Client: My target is a MarR family winged helix-turn-helix transcriptional regulator from Alphaproteobacteria. The site is mostly helical, with hydrophobic patches among polar side chains.

Target sequence: MNNISNRTLGTLIRHLLAHLDGDVQAAYDELGVPFRPRFYPIVQFLLANGQAGVNEIAAHIGVSQPAATQTLGEMKKLGLIAIEPGEDRRHKQVSLTDAGLSLAARLASLWQAVHTAADSLDREIGTSLSDLLGRTLEALERQSFLTRIHAACPPESENK

Starting 77-residue minibinder: ESEFERRREFDRLFRNQEVFALLQLLAEAEAALDEIEARGDDDGGDEAERLRARAAYLRKRIRELFQEFWKKFLAAQ

The predicted pose of the binder on its target:
Amino acid sequence: MNNISNRTLGTLIRHLLAHLDGDVQAAYDELGVPFRPRFYPIVQFLLANGQAGVNEIAAHIGVSQPAATQTLGEMKKLGLIAIEPGEDRRHKQVSLTDAGLSLAARLASLWQAVHTAADSLDREIGTSLSDLLGRTLEALERQSFLTRIHAACPPESENK
Amino acid sequence: ESEFERRREFDRLFRNQEVFALLQLLAEAEAALDEIEARGDDDGGDEAERLRARAAYLRKRIRELFQEFWKKFLAAQ
């Protein structure tokens, strides 16, 4: 079980994510702040854009629109974002509230420490894991994993 | 430049030293305001007003700086 299961790409990524998100959540809990790892890229995106539609946010963070809507609902409930009706062709616009910016300001030192901790992992393993993951995602955009699976399927295995 | 490298630069905006310094100053100003309120002194007077004005200025400046970096990033695409 362990050796074969631990070599699959999906299993390794799930293990890695569990460690990283679990430990970052523990850090937020120690500060007593109502923040989740999945909020960070949304806060960053809204500061850079001023405001954004739900579809733009979902695309940026790499999740479905329903998943993005669920996370945005949590952030709105916490007072971190505002959601307003958009123009005719833009259904809803999301922006970071002043309370959301204040929380980001409180968390800035922690986020820098997380970045530094991630850099220490890259130095220990001798390569940039985020570079490798990013290039892998680009490759999957060019040719999906399903297509790669189909191409690797044996054309004829029943004659045995 | 690959699209991934541009997105990585975008994702590092919080780690930009100018942005980080402004965020720290905002956190300090708001902590000082919280301390005045915790003393129960509703008329922290001119100090509280200066801190509120400073926090408002810092929020505006932080938002402007992030959008300036984002516009540069878009122009590079």
């Amino acid at each position: 079980m362990n050796n074969i299961s631990n070599r699959t790409l999906g299993t390794l990524i799930r293990h890695l994510l569990a460690h990283l998100d679990g430990d970052v959540q523990a850090a937020y809990d120690e500060l007593g702040v109502p923040f989740r790892p999945r909020f960070y890229p949304i806060v960053q995106f809204l500061l850079a854009n001023g405001q954004a539609g739900v579809n733009e946010i979902a695309a940026h963070i790499g999740v479905s629109q329903p998943a993005a809507t669920q996370t945005l609902g949590e952030m709105k409930k916490l007072g971190l974002i505002a959601i307003e009706p958009g123009e005719d062709r833009r259904h809803k616009q999301v922006s970071l509230t002043d309370a959301g910016l204040s929380l980001a300001a409180r968390l800035a030192s922690l986020w820098q420490a997380v970045h530094t901790a991630a850099d220490s992992l890259d130095r220990e393993i001798g390569t940039s894991l985020s570079d490798l993951l990013g290039r892998t995602l680009e490759a999957l955009e060019r040719q999906s994993f399903l297509t790669r699976i189909h191409a690797a399927c044996p054309p004829e295995s029943e004659n045995k | 430049e690959s699209e991934f490298e541009r997105r990585r630069e975008f994702d590092r905006l919080f780690r930009n030293q100018e942005v980080f310094a402004l965020l720290q100053l905002l956190a300090e100003a708001e902590a000082a305001l919280d301390e005045i309120e915790a003393r129960g002194d509703d008329d922290g007077g001119d100090e509280a007003e200066r801190l509120r004005a400073r926090a408002a200025y810092l929020r505006k400046r932080i938002r402007e700086l992030f959008q300036e970096f984002w516009k540069k990033f878009l122009a590079a695409q």

Consultant: All structures and outcomes here come from comparing computed models, with nothing measured. Each mutant edits the best binder so far, the incumbent, and is judged against it.

Client: Binder Arg59 rests against target Asp98 and Leu101, and Trp70 against target Ala48. How does Arg59→Gln + Trp70→Tyr look for binding?

Consultant: Promising: predicted binding improves, and this becomes the incumbent. Gln59 keeps both contacts and hydrogen-bonds to the target's Ser102 and Asp98 backbone, while Tyr70 adds target Asn49. An amide may suit that polar patch, though either edit could be responsible.

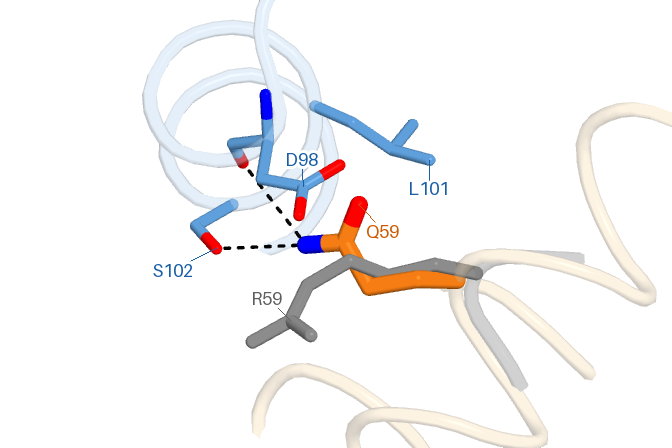
Arg59→Gln by target Asp98, Leu101 and Ser102, with the old side chain gray, the new one orange and target residues blue. Dashes in these pictures mark polar contacts in a single prediction; a bond that most other predictions lack is treated as absent in the text.

Client: Phe20 covers target Ala108, Ser109 and Gln112, and Tyr70 meets target Ala48 and Asn49. Is binding better after Phe20→Leu + Tyr70→Phe, or not?

Consultant: Not. It's predicted to be worse, so the incumbent stays. Phe70 keeps its neighbours, but Leu20 only grazes the target, and binder Arg15 loses its hydrogen bond to target His115. The smaller side chain, the missing hydroxyl or both may matter.

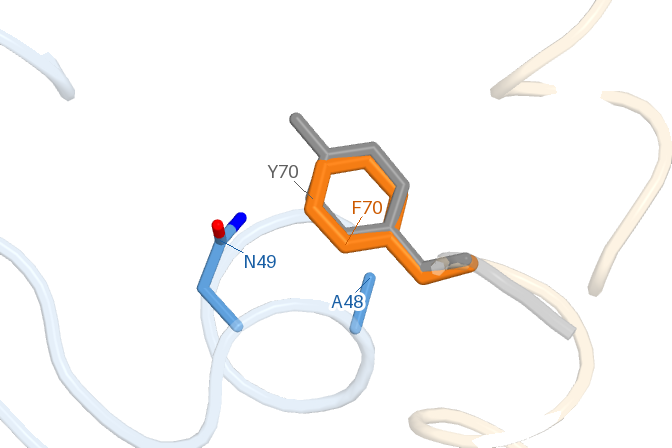
Tyr70→Phe beside target Ala48 and Asn49.

Client: Ala27 touches target Ala105, and Glu30 hydrogen-bonds to target Ser102. Will Ala27→Tyr + Glu30→Gln let the binder engage more strongly?

Consultant: No, far less strongly in the model. Tyr27 adds target Arg106 and Gln30 keeps the bond, while binder Phe20 leaves target Ser109. These contacts hardly explain the drop; losing the negative charge might contribute.

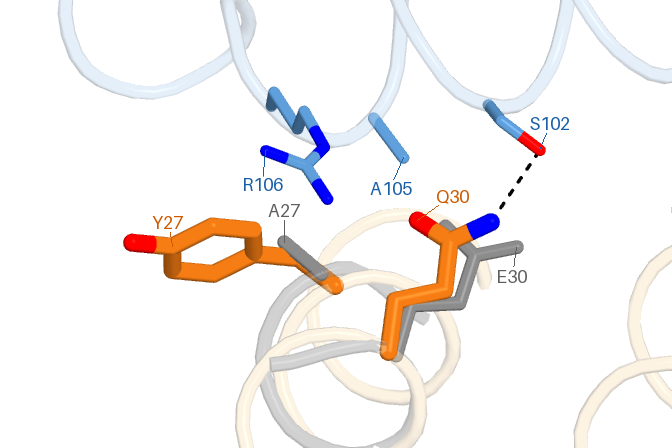
Ala27→Tyr + Glu30→Gln near target Ser102, Ala105 and Arg106.

Client: Would you expect Ala27→Leu + Glu30→Leu, at those same contacts with target Ala105 and Ser102, to destabilise the complex?

Consultant: Yes, it is likely much destabilised, and no reliable arrangement emerges. Leucine's side chain cannot hydrogen-bond to target Ser102, a possible cause, but Leu27 may share the blame.

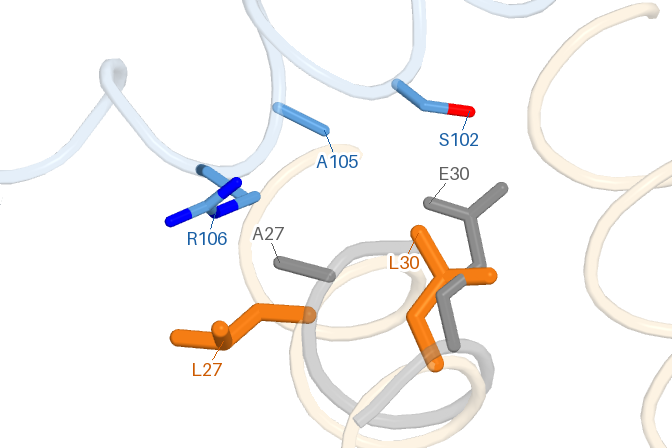
Ala27→Leu + Glu30→Leu laid onto the incumbent's pose, by target Ser102, Ala105 and Arg106.

Client: Phe4 lies against target Gly134 and Glu138. Arg63 touches target Leu101, forms a salt bridge with target Asp98 and hydrogen-bonds to the target backbone at Leu96 and Thr97. Is Phe4→Arg + Arg63→Gln a stronger binder than the incumbent, or a weaker one?

Consultant: A far weaker one by prediction, with its placement uncertain. Glutamine is uncharged and probably too short for that network, while arginine may replace the aromatic contact poorly.

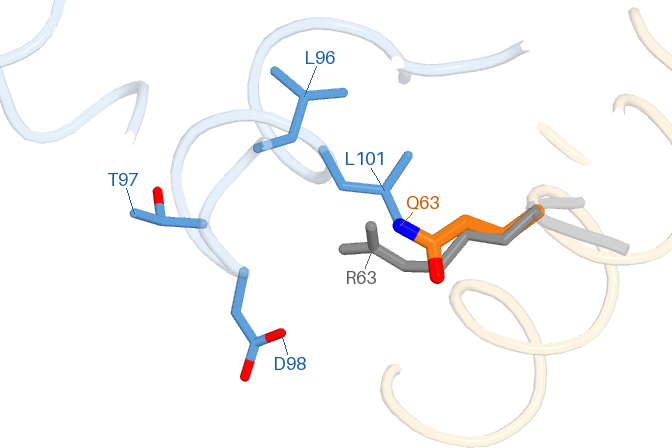
Arg63→Gln with target Leu96, Thr97, Asp98 and Leu101.

Client: Gln67 skims target Leu47, Ala48 and Gly50, and Tyr70 meets target Ala48 and Asn49. Should I expect Gln67→Asp + Tyr70→His to boost binding?

Consultant: No, expect a steep decline. The binder shifts: His70 hydrogen-bonds to target Gln51, Asp67 finds no lasting partner, and the first helix loses contacts with target Phe45, Asp131 and Gly134. Added polarity may suit this largely nonpolar patch badly.

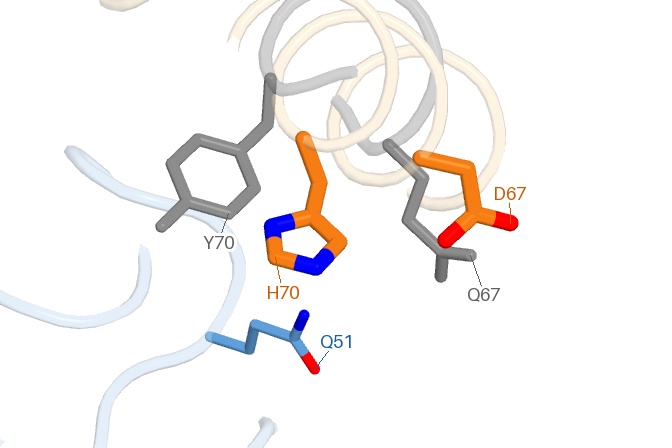
Gln67→Asp + Tyr70→His near target Gln51, with the old binder laid onto the new pose.

Client: Arg7 brushes target Glu141, and Glu30 bonds to target Ser102. How does Arg7→Ile + Glu30→Asp look?

Consultant: Promising: modelled binding improves, giving a new incumbent. Asp30 keeps the bond, Ile7 has no consistent partner, and binder Leu26 gains target Leu101. A shorter acid may lose less freedom on bonding, though its effect isn't isolated.

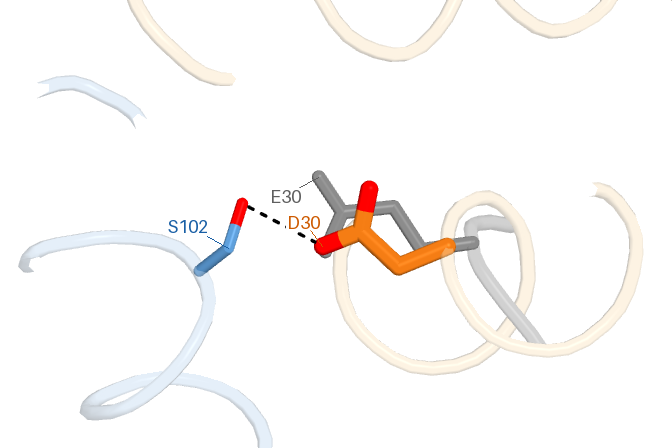
Glu30→Asp beside target Ser102.

Client: Phe4 contacts target Gly134 and Glu138, and Asp11 hydrogen-bonds to target Gln44. Is binding better after Phe4→Tyr + Asp11→Asn?

Consultant: No, the prediction is worse. Tyr4 moves toward target Leu137 and Glu141, and Asn11 scarcely reaches target Gln44. The lost hydrogen bond is a plausible cause.

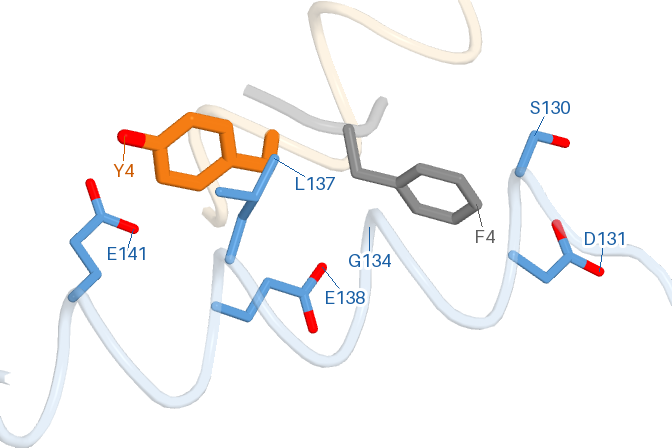
Phe4→Tyr among target residues including Gly134, Leu137, Glu138 and Glu141.

Client: Glu3 bonds through its backbone to target Glu141, despite their like charges, and Arg63 holds its network around target Asp98. Will Glu3→Leu + Arg63→Tyr engage the target more strongly?

Consultant: No, much less strongly, as computed. Leu3 meets target His60, and Tyr63 leans on target Leu47 and Leu101. Those contacts apparently cannot replace arginine's salt bridge and backbone bonds, though losing Glu3 may also hurt.

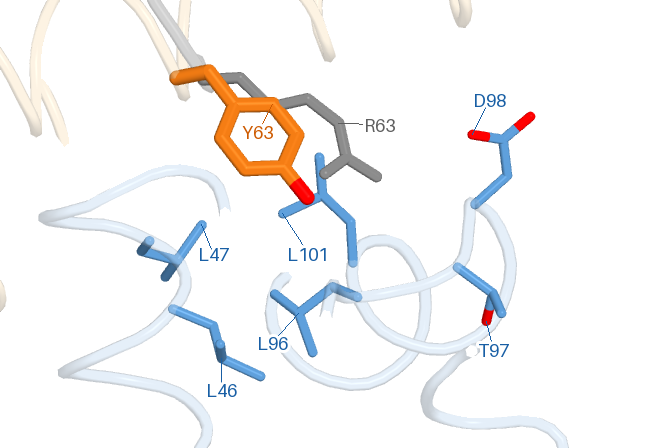
Arg63→Tyr among target residues including Leu47, Leu96, Asp98 and Leu101.

Client: Phe14 nestles among target Tyr40, Gln44, Leu47 and Trp111, and Gln24 hydrogen-bonds to target Ser109. Would Phe14→Glu + Gln24→Tyr destabilise the complex?

Consultant: Yes, severely, in the prediction, which settles on no trustworthy pose. Burying a charge in that hydrophobic pocket is probably costly, and Tyr24 may add to the damage.

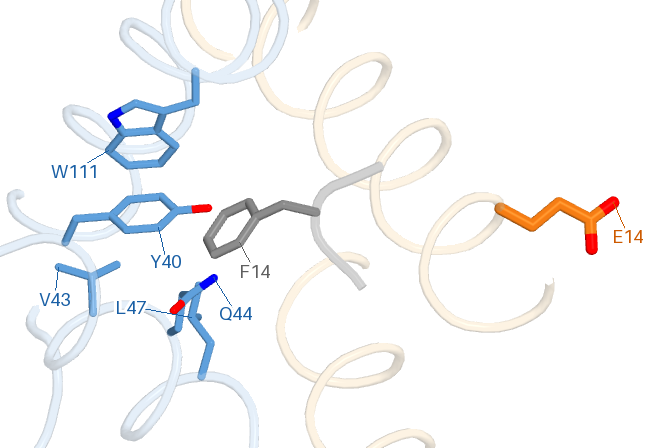
Phe14→Glu laid onto the incumbent's pose, among target Tyr40, Val43, Gln44, Leu47 and Trp111.

Client: Phe10 contacts target Gln44, Phe45, Ala48 and His60, next to Phe14 in its pocket. Is Phe10→Ile + Phe14→Leu a stronger binder or a weaker one?

Consultant: A stronger one by prediction, and the new incumbent. Ile10 keeps target Gln44, Phe45 and Ala48, Leu14 keeps target Tyr40, Gln44 and Trp111, and binder Ile7 now reaches target His60. Smaller hydrophobic side chains may seat the first helix better.

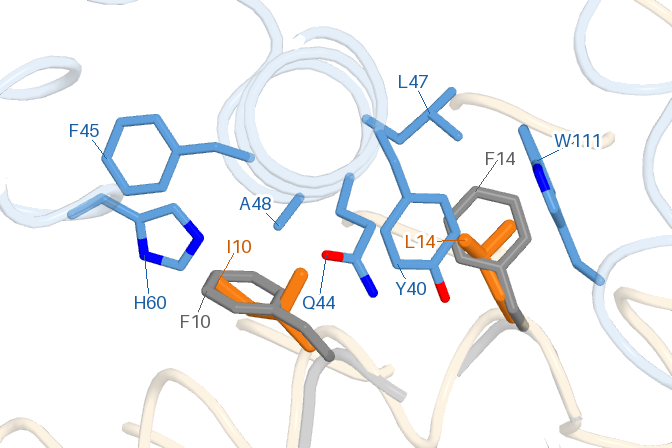
Phe10→Ile + Phe14→Leu with target residues including Tyr40, Gln44, Phe45 and Trp111.

Client: Asp11 now hydrogen-bonds to target Tyr40 and Gln44, and Leu23 touches target Ala105 and Ala108. Should Asp11→Glu + Leu23→Phe boost binding?

Consultant: No, expect about the same, so the incumbent stays. Glu11 bonds only to target Tyr40, while Phe23 adds target Leu101 and Ala104. Gain and loss may cancel.

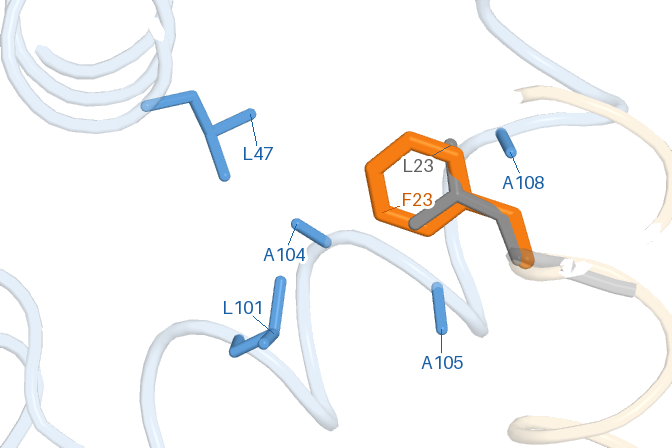
Leu23→Phe with target Leu47, Leu101, Ala104, Ala105 and Ala108.

Client: Glu3 sits near target Glu141, and Leu26 spans target Leu101 and Ala105. How does Glu3→Met + Leu26→Ile look?

Consultant: Poor; predicted binding deteriorates sharply. Met3 makes only glancing contact, and Ile26 loses target Leu101. Branching nearer the backbone may spoil the fit, but the contacts don't explain so large a loss.

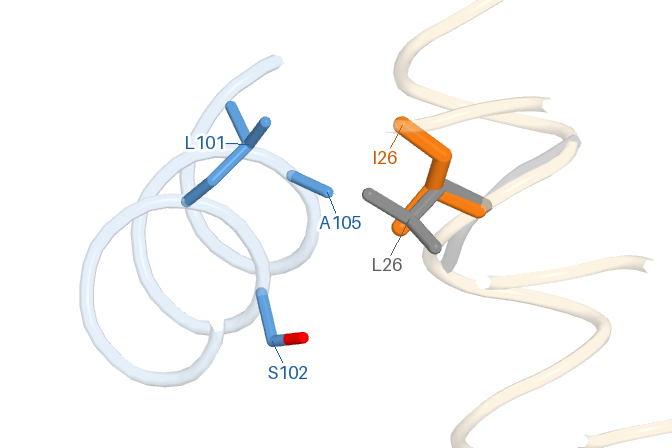
Leu26→Ile beside target Leu101, Ser102 and Ala105.

Client: Asp11 bonds to target Tyr40 and Gln44, and Phe20 covers target Ala108, Ser109 and Gln112. Is binding better after Asp11→Glu + Phe20→Leu, or not?

Consultant: Not better; essentially unchanged in the model, so neither edit is kept. Glu11 retains both bonds and rests against target Tyr40, perhaps offsetting Leu20, which retains only target Gln112.

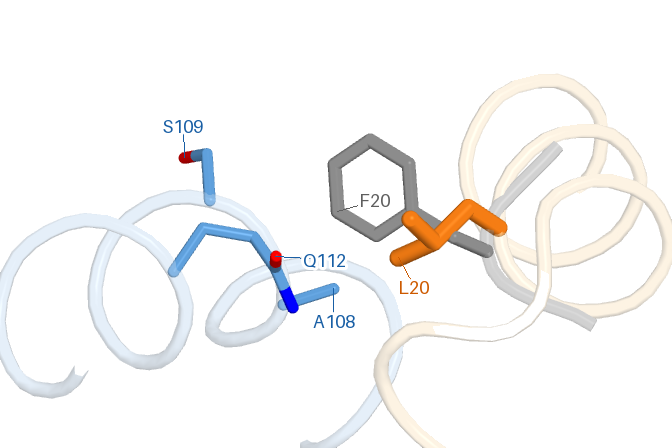
Phe20→Leu beside target Ala108, Ser109 and Gln112.

Client: Phe4 now meets target Gly134 and Leu137, and Ala27 meets target Ala105. Will Phe4→Tyr + Ala27→Glu engage more strongly?

Consultant: No, about as strongly by prediction, and the incumbent stands. Tyr4 hydrogen-bonds to the target's Ser130 backbone, and Glu27 adds target Arg106. Both seem tolerated, hinting that their partner edits mattered in the earlier losses at these positions.

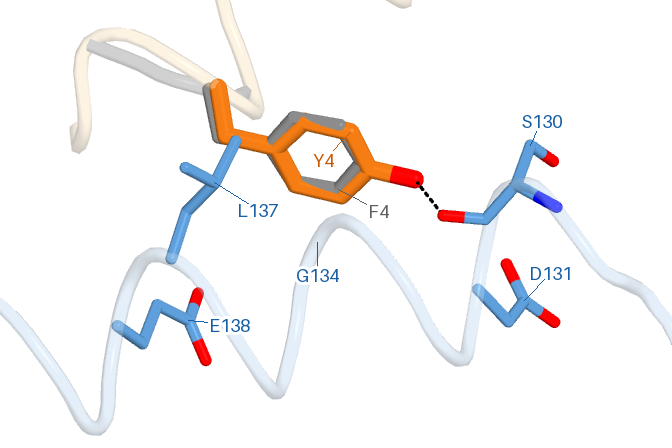
Phe4→Tyr with target Ser130, Asp131, Gly134, Leu137 and Glu138.

Client: Asp11 bonds to target Tyr40 and Gln44, and Tyr70 rests on target Ala48. Would you expect Asp11→Asn + Tyr70→Glu to destabilise the complex?

Consultant: Yes, a large loss is expected, with no dependable binding geometry. Asparagine may weaken those bonds, and glutamate probably covers alanine poorly.

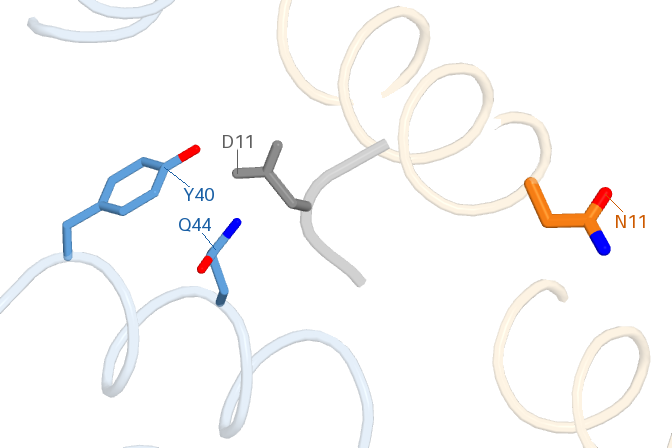
Asp11→Asn laid onto the incumbent's pose, by target Tyr40 and Gln44.

Client: Which design is best overall?

Consultant: The one carrying Arg7→Ile + Phe10→Ile + Phe14→Leu + Glu30→Asp + Arg59→Gln + Trp70→Tyr. It is predicted to bind far better than the start, with a confidently modelled interface.

Final sequence: ESEFERIREIDRLLRNQEVFALLQLLAEADAALDEIEARGDDDGGDEAERLRARAAYLQKRIRELFQEFYKKFLAAQ

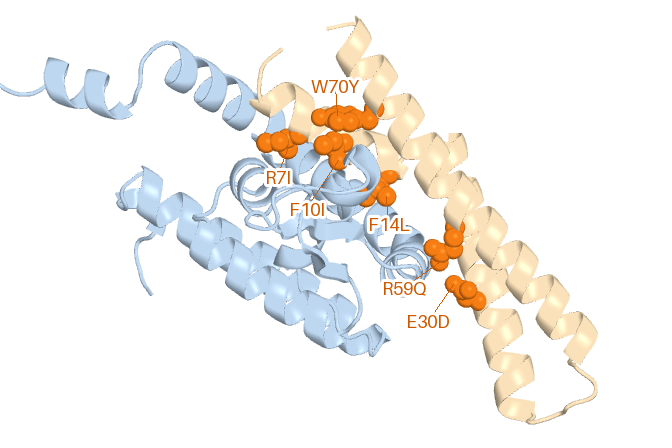
The final complex, with the target pale blue, the binder pale orange and side chains changed from the start as orange spheres.

Client: What does this target want from a binder?

Consultant: On the binder's first helix, the predictions favor medium aliphatic side chains at 10 and 14, facing target Phe45, Tyr40 and Trp111, and an acid at 11 for hydrogen bonding. On the second, they favor leucine at 26 against target Leu101 and a short acid at 30 for target Ser102. On the third, they favor Gln59 and Arg63 around target Asp98, and Tyr70 over target Ala48.

They argue against acids at binder positions 14 and 70, against neutralising 3, 11 or 30, and against replacing Arg63. Since the edits come in pairs, each single-position preference remains an inference.